# Fitting a minibinder to a Sporomusaceae histidine kinase

This site poses a problem of mixed chemistry. Exposed backbone groups need hydrogen-bond partners, nearby hydrophobic side chains need covering, and charged residues lie among them. The target was a histidine kinase from Sporomusaceae, possibly a single domain of it, and the binder was an 83-residue miniprotein. Every structure and every verdict on binding here came from computational prediction, not measurement.

Target sequence: MQNQKAIKFREFLTVNQITCFAEQETGNEINTVVFRASLDISGQQLPMMIMTDDSIYTLIQVRVVAAIPEKTGQSLLNHVNELNKTYKLFKYFISAENELILACCLPSTPGRFEPELISLSIDMLLQHLQEEYPVVMRKLWATEG

Starting binder: RNYSPPDPVEDDVDQLFNQIMAFVDFGPSDEELREALEFVIAVMRKRFPDNEKITAFLDRLAEVLKEDPNAALELFVEFYRSQ

Here is the predicted structure of the unmutated complex.
């Protein structure tokens, strides 16, 4: 482990007795270490990852929809566009694996990485999803009406 | 307290199950439910081709689904609860 963000985040997890995160070193040029857990949203388990590295950014991603059905109409895309317009901190996108991803990207150099800000950002993601997840699920299956 | 250990299989099962249950709330026809469950089977086969427990479940689910989508849904509920 040479990534200073990962060192600080692991220390934060240890101090707060949070034992559920799995770590994965990627071995790439910017020493990326991925922290993974599932985020509990009103009894729903959404996979989350936190990507730490030597760059000026730290990325949090939550998989909101595991697989978007082929019959899903334009209404989901329109709704996702509206969510992206409404919220400054969050970005929704569809991955190459047909997943709906909610991302939060924080400017954080290794020297200015604050684990408490990551924790706050996750709390904001959780609060956002408590409200918006049911709406996304309705749009996922909605057809023309 | 809002965090759980990661488990790729359980994460997909949880999410796909809840996607189906959200669909059920729309009151789908039997054929619409069949199509949704066929989609989930296809997704899980692609993502977990070497998982014997999942493959066995999906084989049974596909067999039940041919006859009765509502029985297949009940089987999925039972599988989800066993996780």
């Amino acid at each position: 482990m040479q990534n200073q963000k990962a060192i600080k985040f692991r220390e934060f997890l240890t101090v707060n007795q949070i034992t559920c995160f799995a770590e994965q070193e990627t071995g790439n040029e910017i020493n990326t270490v991925v922290f993974r857990a599932s985020l509990d949203i009103s009894g729903q388990q959404l996979p989350m990852m936190i990507m730490t590295d030597d760059s000026i950014y730290t990325l949090i991603q939550v998989r909101v929809v595991a697989a978007i059905p082929e019959k899903t109409g334009q209404s989901l895309l329109n709704h996702v566009n509206e969510l992206n317009k409404t919220y400054k901190l969050f970005k929704y996108f569809i991955s190459a694996e047909n997943e709906l991803i909610l991302a939060c990207c924080l400017p954080s150099t290794p020297g200015r990485f604050e684990p408490e800000l990551i924790s706050l950002s996750i709390d904001m993601l959780l609060q956002h999803l408590q409200e918006e997840y049911p709406v996304v699920m309705r749009k996922l299956w909605a057809t023309e009406g | 307290r809002n965090y759980s250990p990661p488990d790729p299989v359980e994460d997909d099962v949880d999410q796909l199950f809840n996607q189906i249950m959200a669909f059920v709330d729309f009151g789908p026809s039997d054929e619409e439910l069949r199509e949704a469950l066929e989609f989930v089977i296809a997704v899980m086969r692609k993502r977990f081709p070497d998982n014997e427990k999942i493959t066995a479940f999906l084989d049974r689910l596909a067999e039940v689904l041919k006859e009765d989508p509502n029985a297949a849904l009940e089987l999925f509920v039972e599988f989800y609860r066993s996780q």

In the starting model, the binder's N-terminal loop ran along a target strand, pairing backbone to backbone with its Ser38 and Asp40. The binder's first helix stretched from target Gln45 and Arg63 to Trp141, and its second lay against the target loop from Ala66 to Lys71. Each mutant was made from the best binder so far, called the parent, and compared with it.

## The helical face and its margins

For D14S/F26Y, predicted affinity rose. Binder Asp14 had rested against target Gln45, whereas serine found no steady partner. Binder Tyr26 kept the phenylalanine's contacts with target Arg138 and Trp141 and added a hydrogen bond to the Arg138 backbone, while binder Arg1 gained one to target Ser119. A hydroxyl that reaches backbone without displacing its ring is an attractive explanation, but the two mutations were not separated. Both were carried forward.

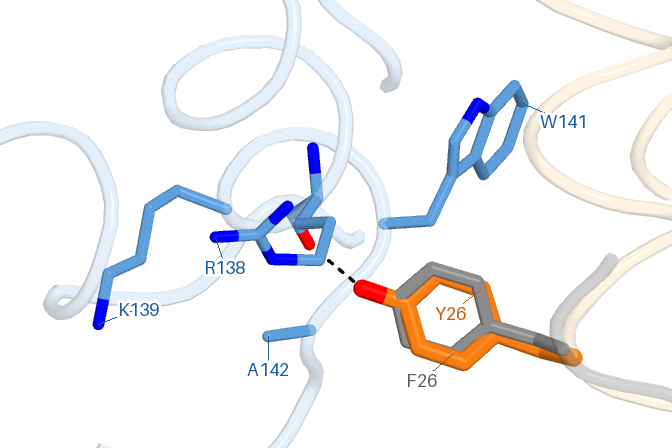
F26Y beside target Arg138, Lys139, Trp141 and Ala142, with the old side chain gray, the new one orange and target residues blue. In every panel, a dashed line is a polar contact in that particular model; the text counts only contacts that most of the models share.

R1F/F39L appeared to compromise binding in the calculations. Binder Arg1 had offered a hydrogen bond to target Ser119 and a salt bridge to Asp123; phenylalanine could make neither and only grazed target Cys20 and Asp40. Binder Leu39 still met target Ala67 and Pro69 but missed Ile68, which the ring had reached. Either loss could have contributed, and the parent stayed.

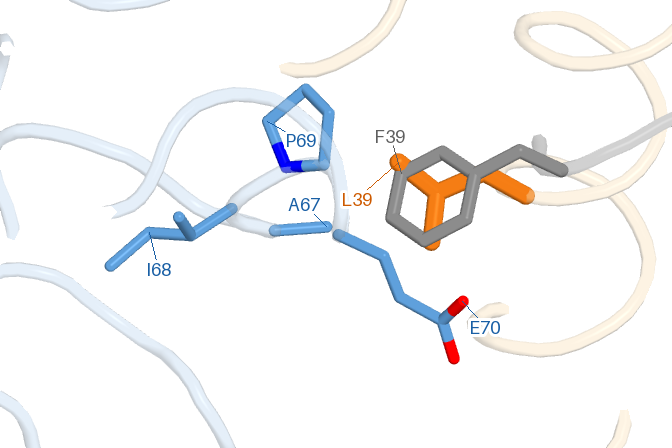
F39L beside target Ala67, Ile68, Pro69 and Glu70.

The A22V mutant was predicted to bind about as well as the parent. Binder Ala22 touched target Met137, and valine extended that contact to Trp141. Meanwhile binder Arg1 lost its salt bridge, and the hydrogen bond to target Gln44 passed from binder Asn18 to Ser14. There seemed to be room for the extra methyl groups but no net reward, so alanine was kept.

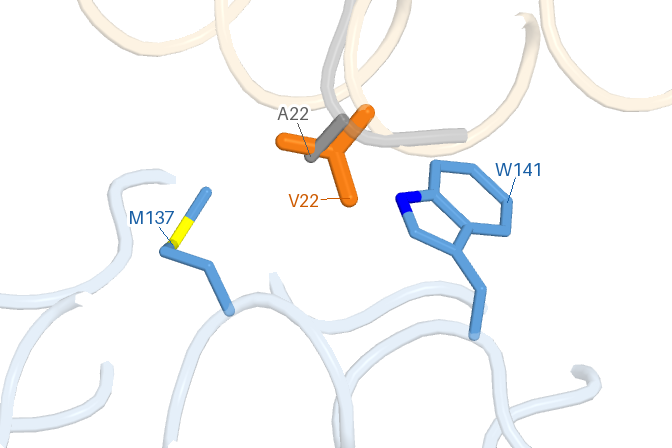
A22V with target Met137 and Trp141.

N18S/I20L was likely detrimental to binding. Binder Ser18 preserved the asparagine's hydrogen bond to target Gln44 but not its packing there. Binder Ile20 had only brushed target Trp141, and leucine made no lasting contact. Farther away, binder Tyr3 slipped off target Met48. These modest changes did not single out a cause, and neither mutation was retained.

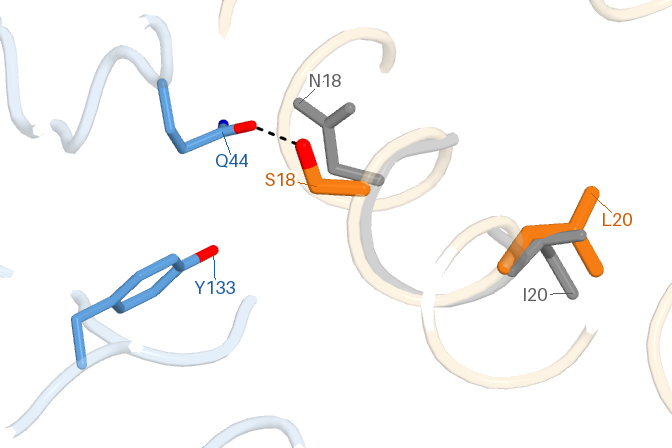
N18S/I20L, with target Gln44 and Tyr133.

## Around target Arg63 and Trp141

With D12I, computed affinity fell. Binder Asp12 had formed a salt bridge with target Arg63. Isoleucine could lie against the arginine but could not answer its charge, which probably explains the decline, although binder Arg1 and Tyr3 also shed contacts. The aspartate stayed.

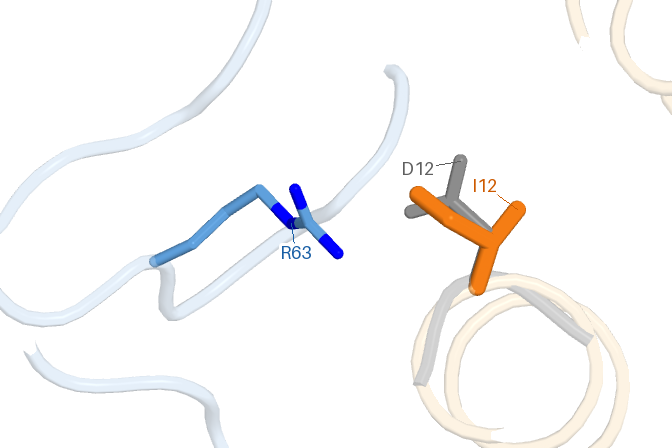
D12I next to target Arg63.

F23L appeared to boost binding in the model. Both side chains at binder position 23 leaned on target Trp141, so the local contacts did not explain the gain. Elsewhere, binder Gln15 gained a hydrogen bond to the backbone of target Val64, and binder Arg1 lost its bond to target Ser119. Perhaps the smaller leucine let the helix settle more comfortably. This mutant became the parent.

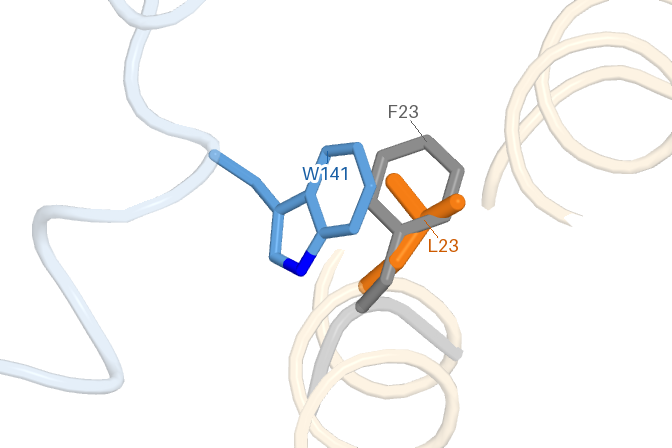
F23L next to target Trp141.

The R47K mutant was expected to bind about as avidly as its parent. Binder Arg47 had donated hydrogen bonds to the backbone of target Ala66 and Glu97, while sitting close to the like charge of target Arg63. Lysine gave up those bonds and kept the unfavorable neighbor, suggesting that the bonds were worth little on balance. Arginine remained.

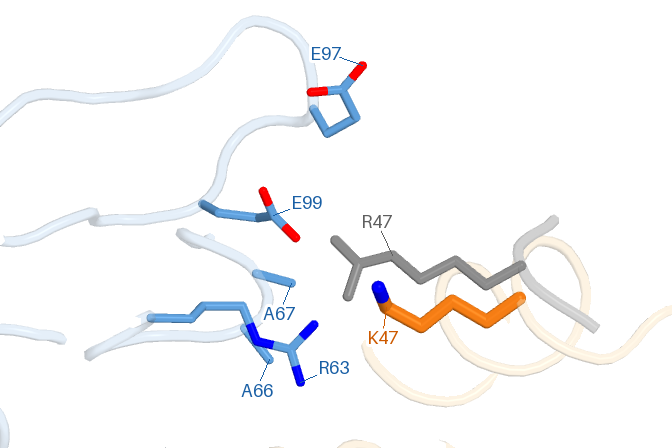
R47K among target Arg63, Ala66, Ala67, Glu97 and Glu99.

## The N-terminal loop and polar contacts

R1N/Y3N/V43A was predicted to be severely detrimental to binding. Binder Arg1 no longer had a steady partner to lose, and trimming binder Val43 weakened its contact with target Ala67. The striking change was at binder Tyr3, which had filled a hydrophobic patch formed by target Cys20, Phe21, Leu39, Met48 and Ile122. Asparagine merely skimmed its edge, and binder Asn2 and Ser4 lost their backbone pairing with target Asp40 and Ser38. I would infer that a hydrophobic residue at position 3 held the loop in place, though this triple mutant could not prove it. It was discarded.

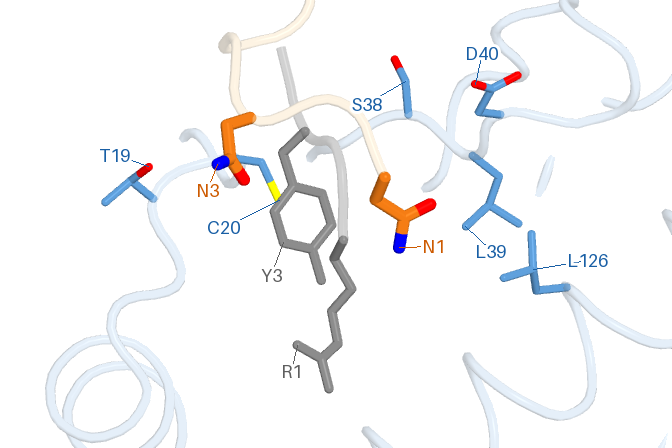
Y3N and R1N near target Thr19, Cys20, Ser38, Leu39, Asp40 and Leu126, with the old binder laid onto the new pose.

For Y3R/Q19E, modelled affinity dropped. Arginine at binder position 3 also abandoned most of the hydrophobic patch, making only glancing contact with target Cys20, Ser38 and Gln45. Binder Glu19 retained the glutamine's contacts with target Val65, Met137 and Leu140, and its hydrogen bonds to the Ala66 and Ala67 backbone and to Trp141. The contacts pointed toward position 3, but placing a charge in the greasy surroundings of position 19 may also have cost something. The parent was unchanged.

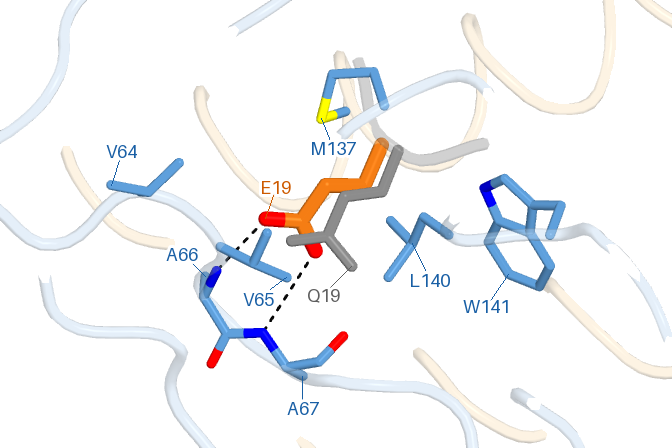
Q19E among target Val64, Val65, Ala66, Ala67, Met137, Leu140 and Trp141.

E35D appeared neutral in the predictions. Either acid at binder position 35 formed a salt bridge with target Lys71, whose flexible side chain presumably accommodated the shorter reach. Glutamate was kept.

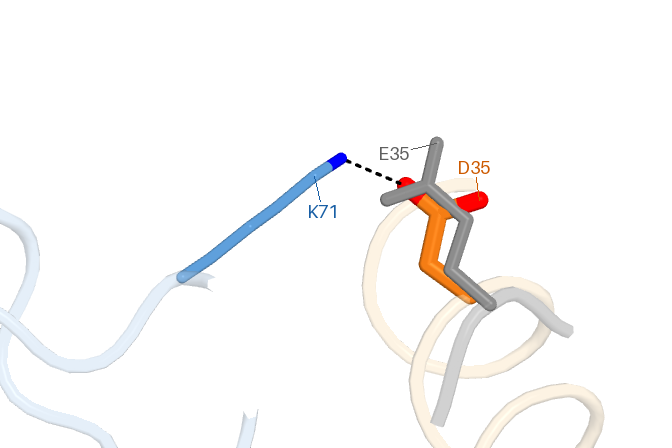
E35D opposite target Lys71.

The S4R mutant was likely to bind about as well as the parent. Binder position 4 traded a hydrogen bond to target Gln45 for packing against it, while its backbone pairing with target Ser38 persisted. That pairing needs no particular side chain, which may explain the tolerance. Serine stayed.

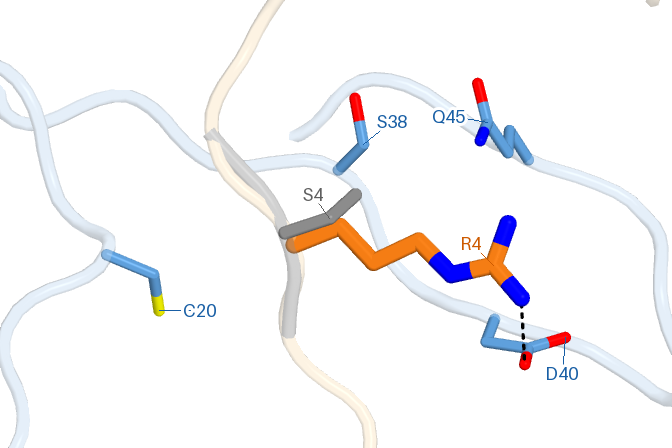
S4R near target Cys20, Ser38, Asp40 and Gln45.

## The middle of the helical interface

Q19W was predicted to be highly detrimental to binding. Binder Gln19 had fitted among target Val65, Met137 and Leu140 while hydrogen-bonding to the Ala66 and Ala67 backbone. With tryptophan, the complex could not be modelled reliably, so there were no new contacts to interpret. Most likely the indole was too bulky for a space that had admitted both glutamine and glutamate. It was not adopted.

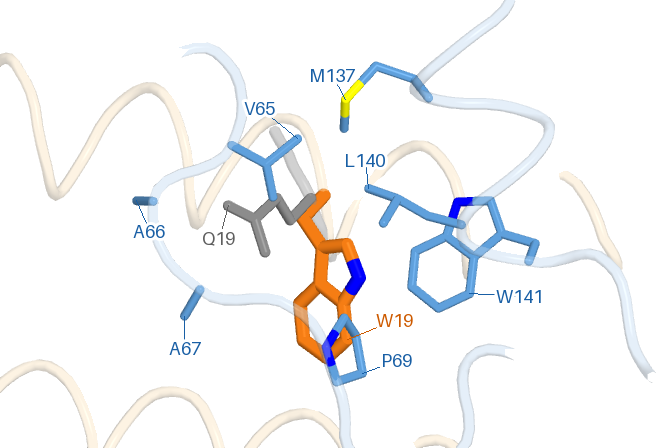
Q19W with target Val65, Ala66, Ala67, Pro69, Met137, Leu140 and Trp141.

For A36L, predicted affinity fell sharply. Leucine at binder position 36 still touched target Trp141, as alanine had, but binder Tyr26 lost its hydrogen bond to the target Arg138 backbone. That one loss hardly accounted for so large a drop. The bigger side chain may have crowded the tryptophan or the binder's own helices, and alanine was retained.

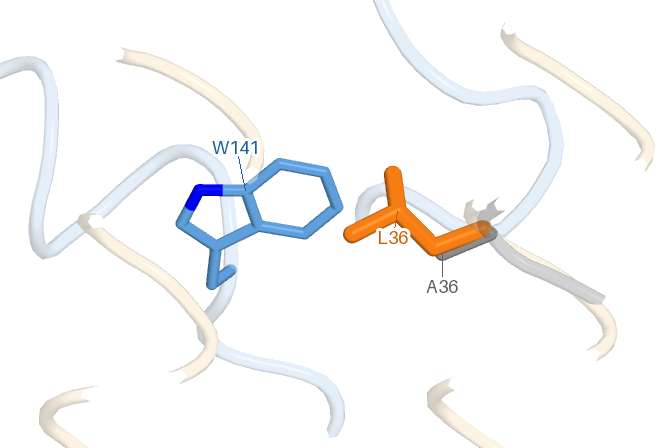
A36L next to target Trp141.

L16F/N18T/F39P appeared to leave computed binding unchanged. Binder Phe16 extended the leucine's contact with target Ala66 to Ala67. Binder Thr18 hydrogen-bonded to target Gln44, which asparagine had only rested against in this parent, and also reached Tyr133 and Met137. In the other direction, binder Pro39 gave up the ring's contacts with target Ala67, Ile68 and Pro69, and binder Val43 left Ala67. Gains and losses may have cancelled, so no single mutation could be called neutral. None was carried forward.

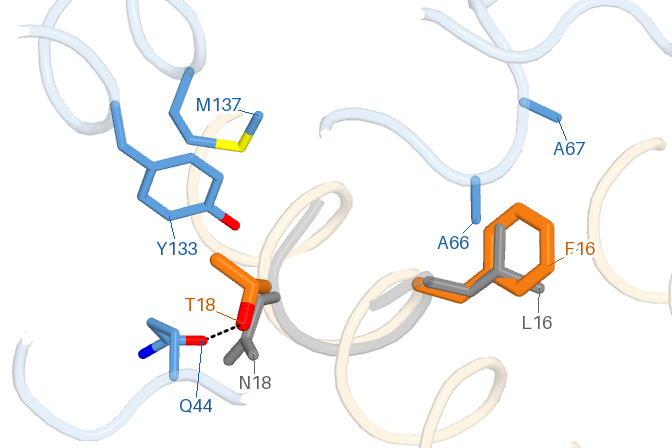
N18T and L16F near target Gln44, Ala66, Ala67, Tyr133 and Met137.

## Along the target strands near Gln45

The Y3L/D11E/N18G mutant was predicted to bind more avidly than the parent. Binder Leu3 covered less of the hydrophobic patch than tyrosine but held on to target Cys20 and Leu39, and the loop's backbone pairing survived. Binder Glu11 lost the aspartate's hydrogen bond to target Ser38 and instead lay across Ser38, Gln45 and Pro47. Glycine at binder position 18 all but withdrew from target Gln44.

New hydrogen bonds also ran from binder Ser14 and Tyr80 to the backbone of target Gln45 and Gly43, respectively, though binder Ser4 lost its bond to Gln45. Removing the side chain at position 18 may have let this edge of the target approach more closely, but the credit belonged to the combination. All three mutations entered the parent.

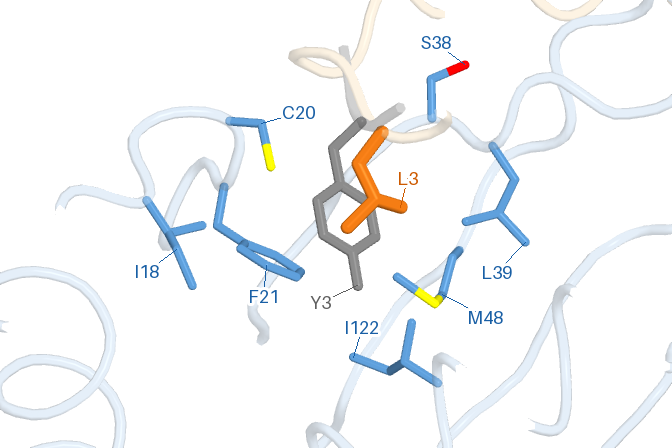
Y3L among target Ile18, Cys20, Phe21, Ser38, Leu39, Met48 and Ile122.

On this new parent, S4R was likely neutral for binding. Binder Arg4 kept the serine's backbone pairing with target Ser38, lay against target Gln45 and now formed a salt bridge with target Asp40. An exposed ion pair often does little more than repay the cost of shedding water, which could be why nothing was gained. Serine stayed.

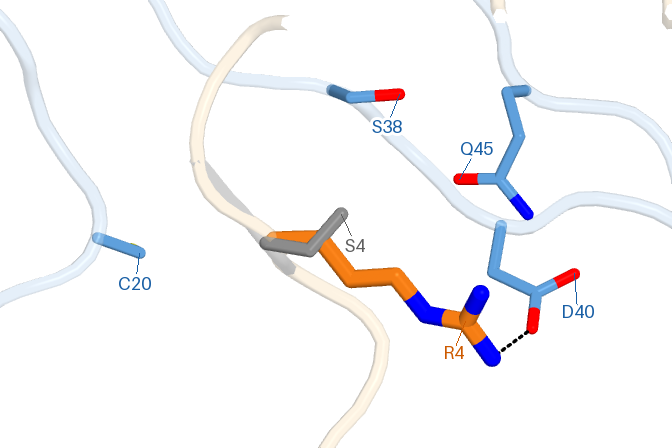
S4R in the new parent, with target Cys20, Ser38, Asp40 and Gln45.

## What the site asks of a binder

The best design carried Y3L/D11E/D14S/N18G/F23L/F26Y. It was predicted to bind far better than the starting binder, and its interface was modelled with confidence.

Final binder: RNLSPPDPVEEDVSQLFGQIMALVDYGPSDEELREALEFVIAVMRKRFPDNEKITAFLDRLAEVLKEDPNAALELFVEFYRSQ

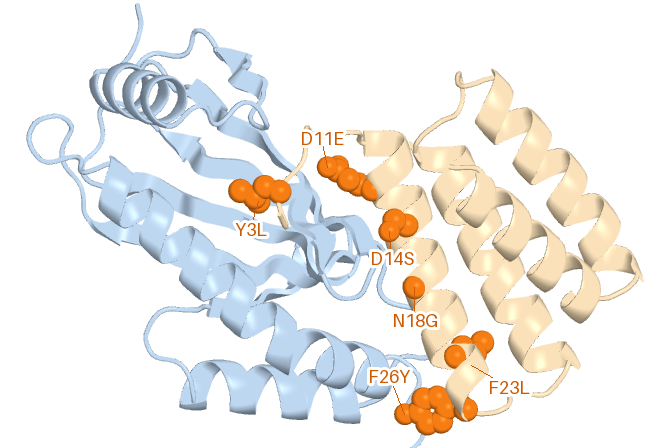
The final complex, with the target pale blue, the binder pale orange and side chains that differ from the start as orange spheres.

At the binder's N-terminus, the predictions favored backbone pairing with target Ser38 and Asp40, supported by a hydrophobic side chain at position 3. Leucine or tyrosine served, whereas both combinations that put asparagine or arginine there fared worse. Position 4 accepted serine or arginine.

Along the binder's first helix, they favored an acid at position 12 facing target Arg63, and the best design kept Gln15 and Gln19 bonded to the target backbone from Arg63 to Ala67. Binder Glu11, Ser14 and Gly18 suited the edge near target Gln45, though only tested in combinations. On the second helix, either acid at position 35 paired with target Lys71, while Phe39 and Val43 covered the neighboring loop without being shown to be essential.

Around target Trp141, the predictions favored a close but uncrowded fit from the binder: leucine at 23, alanine at 36, and Tyr26 reaching the target Arg138 backbone. The clearest things to avoid were added bulk at binder positions 19 and 36, loss of the charge at 12, and changes that unpaired the N-terminal loop.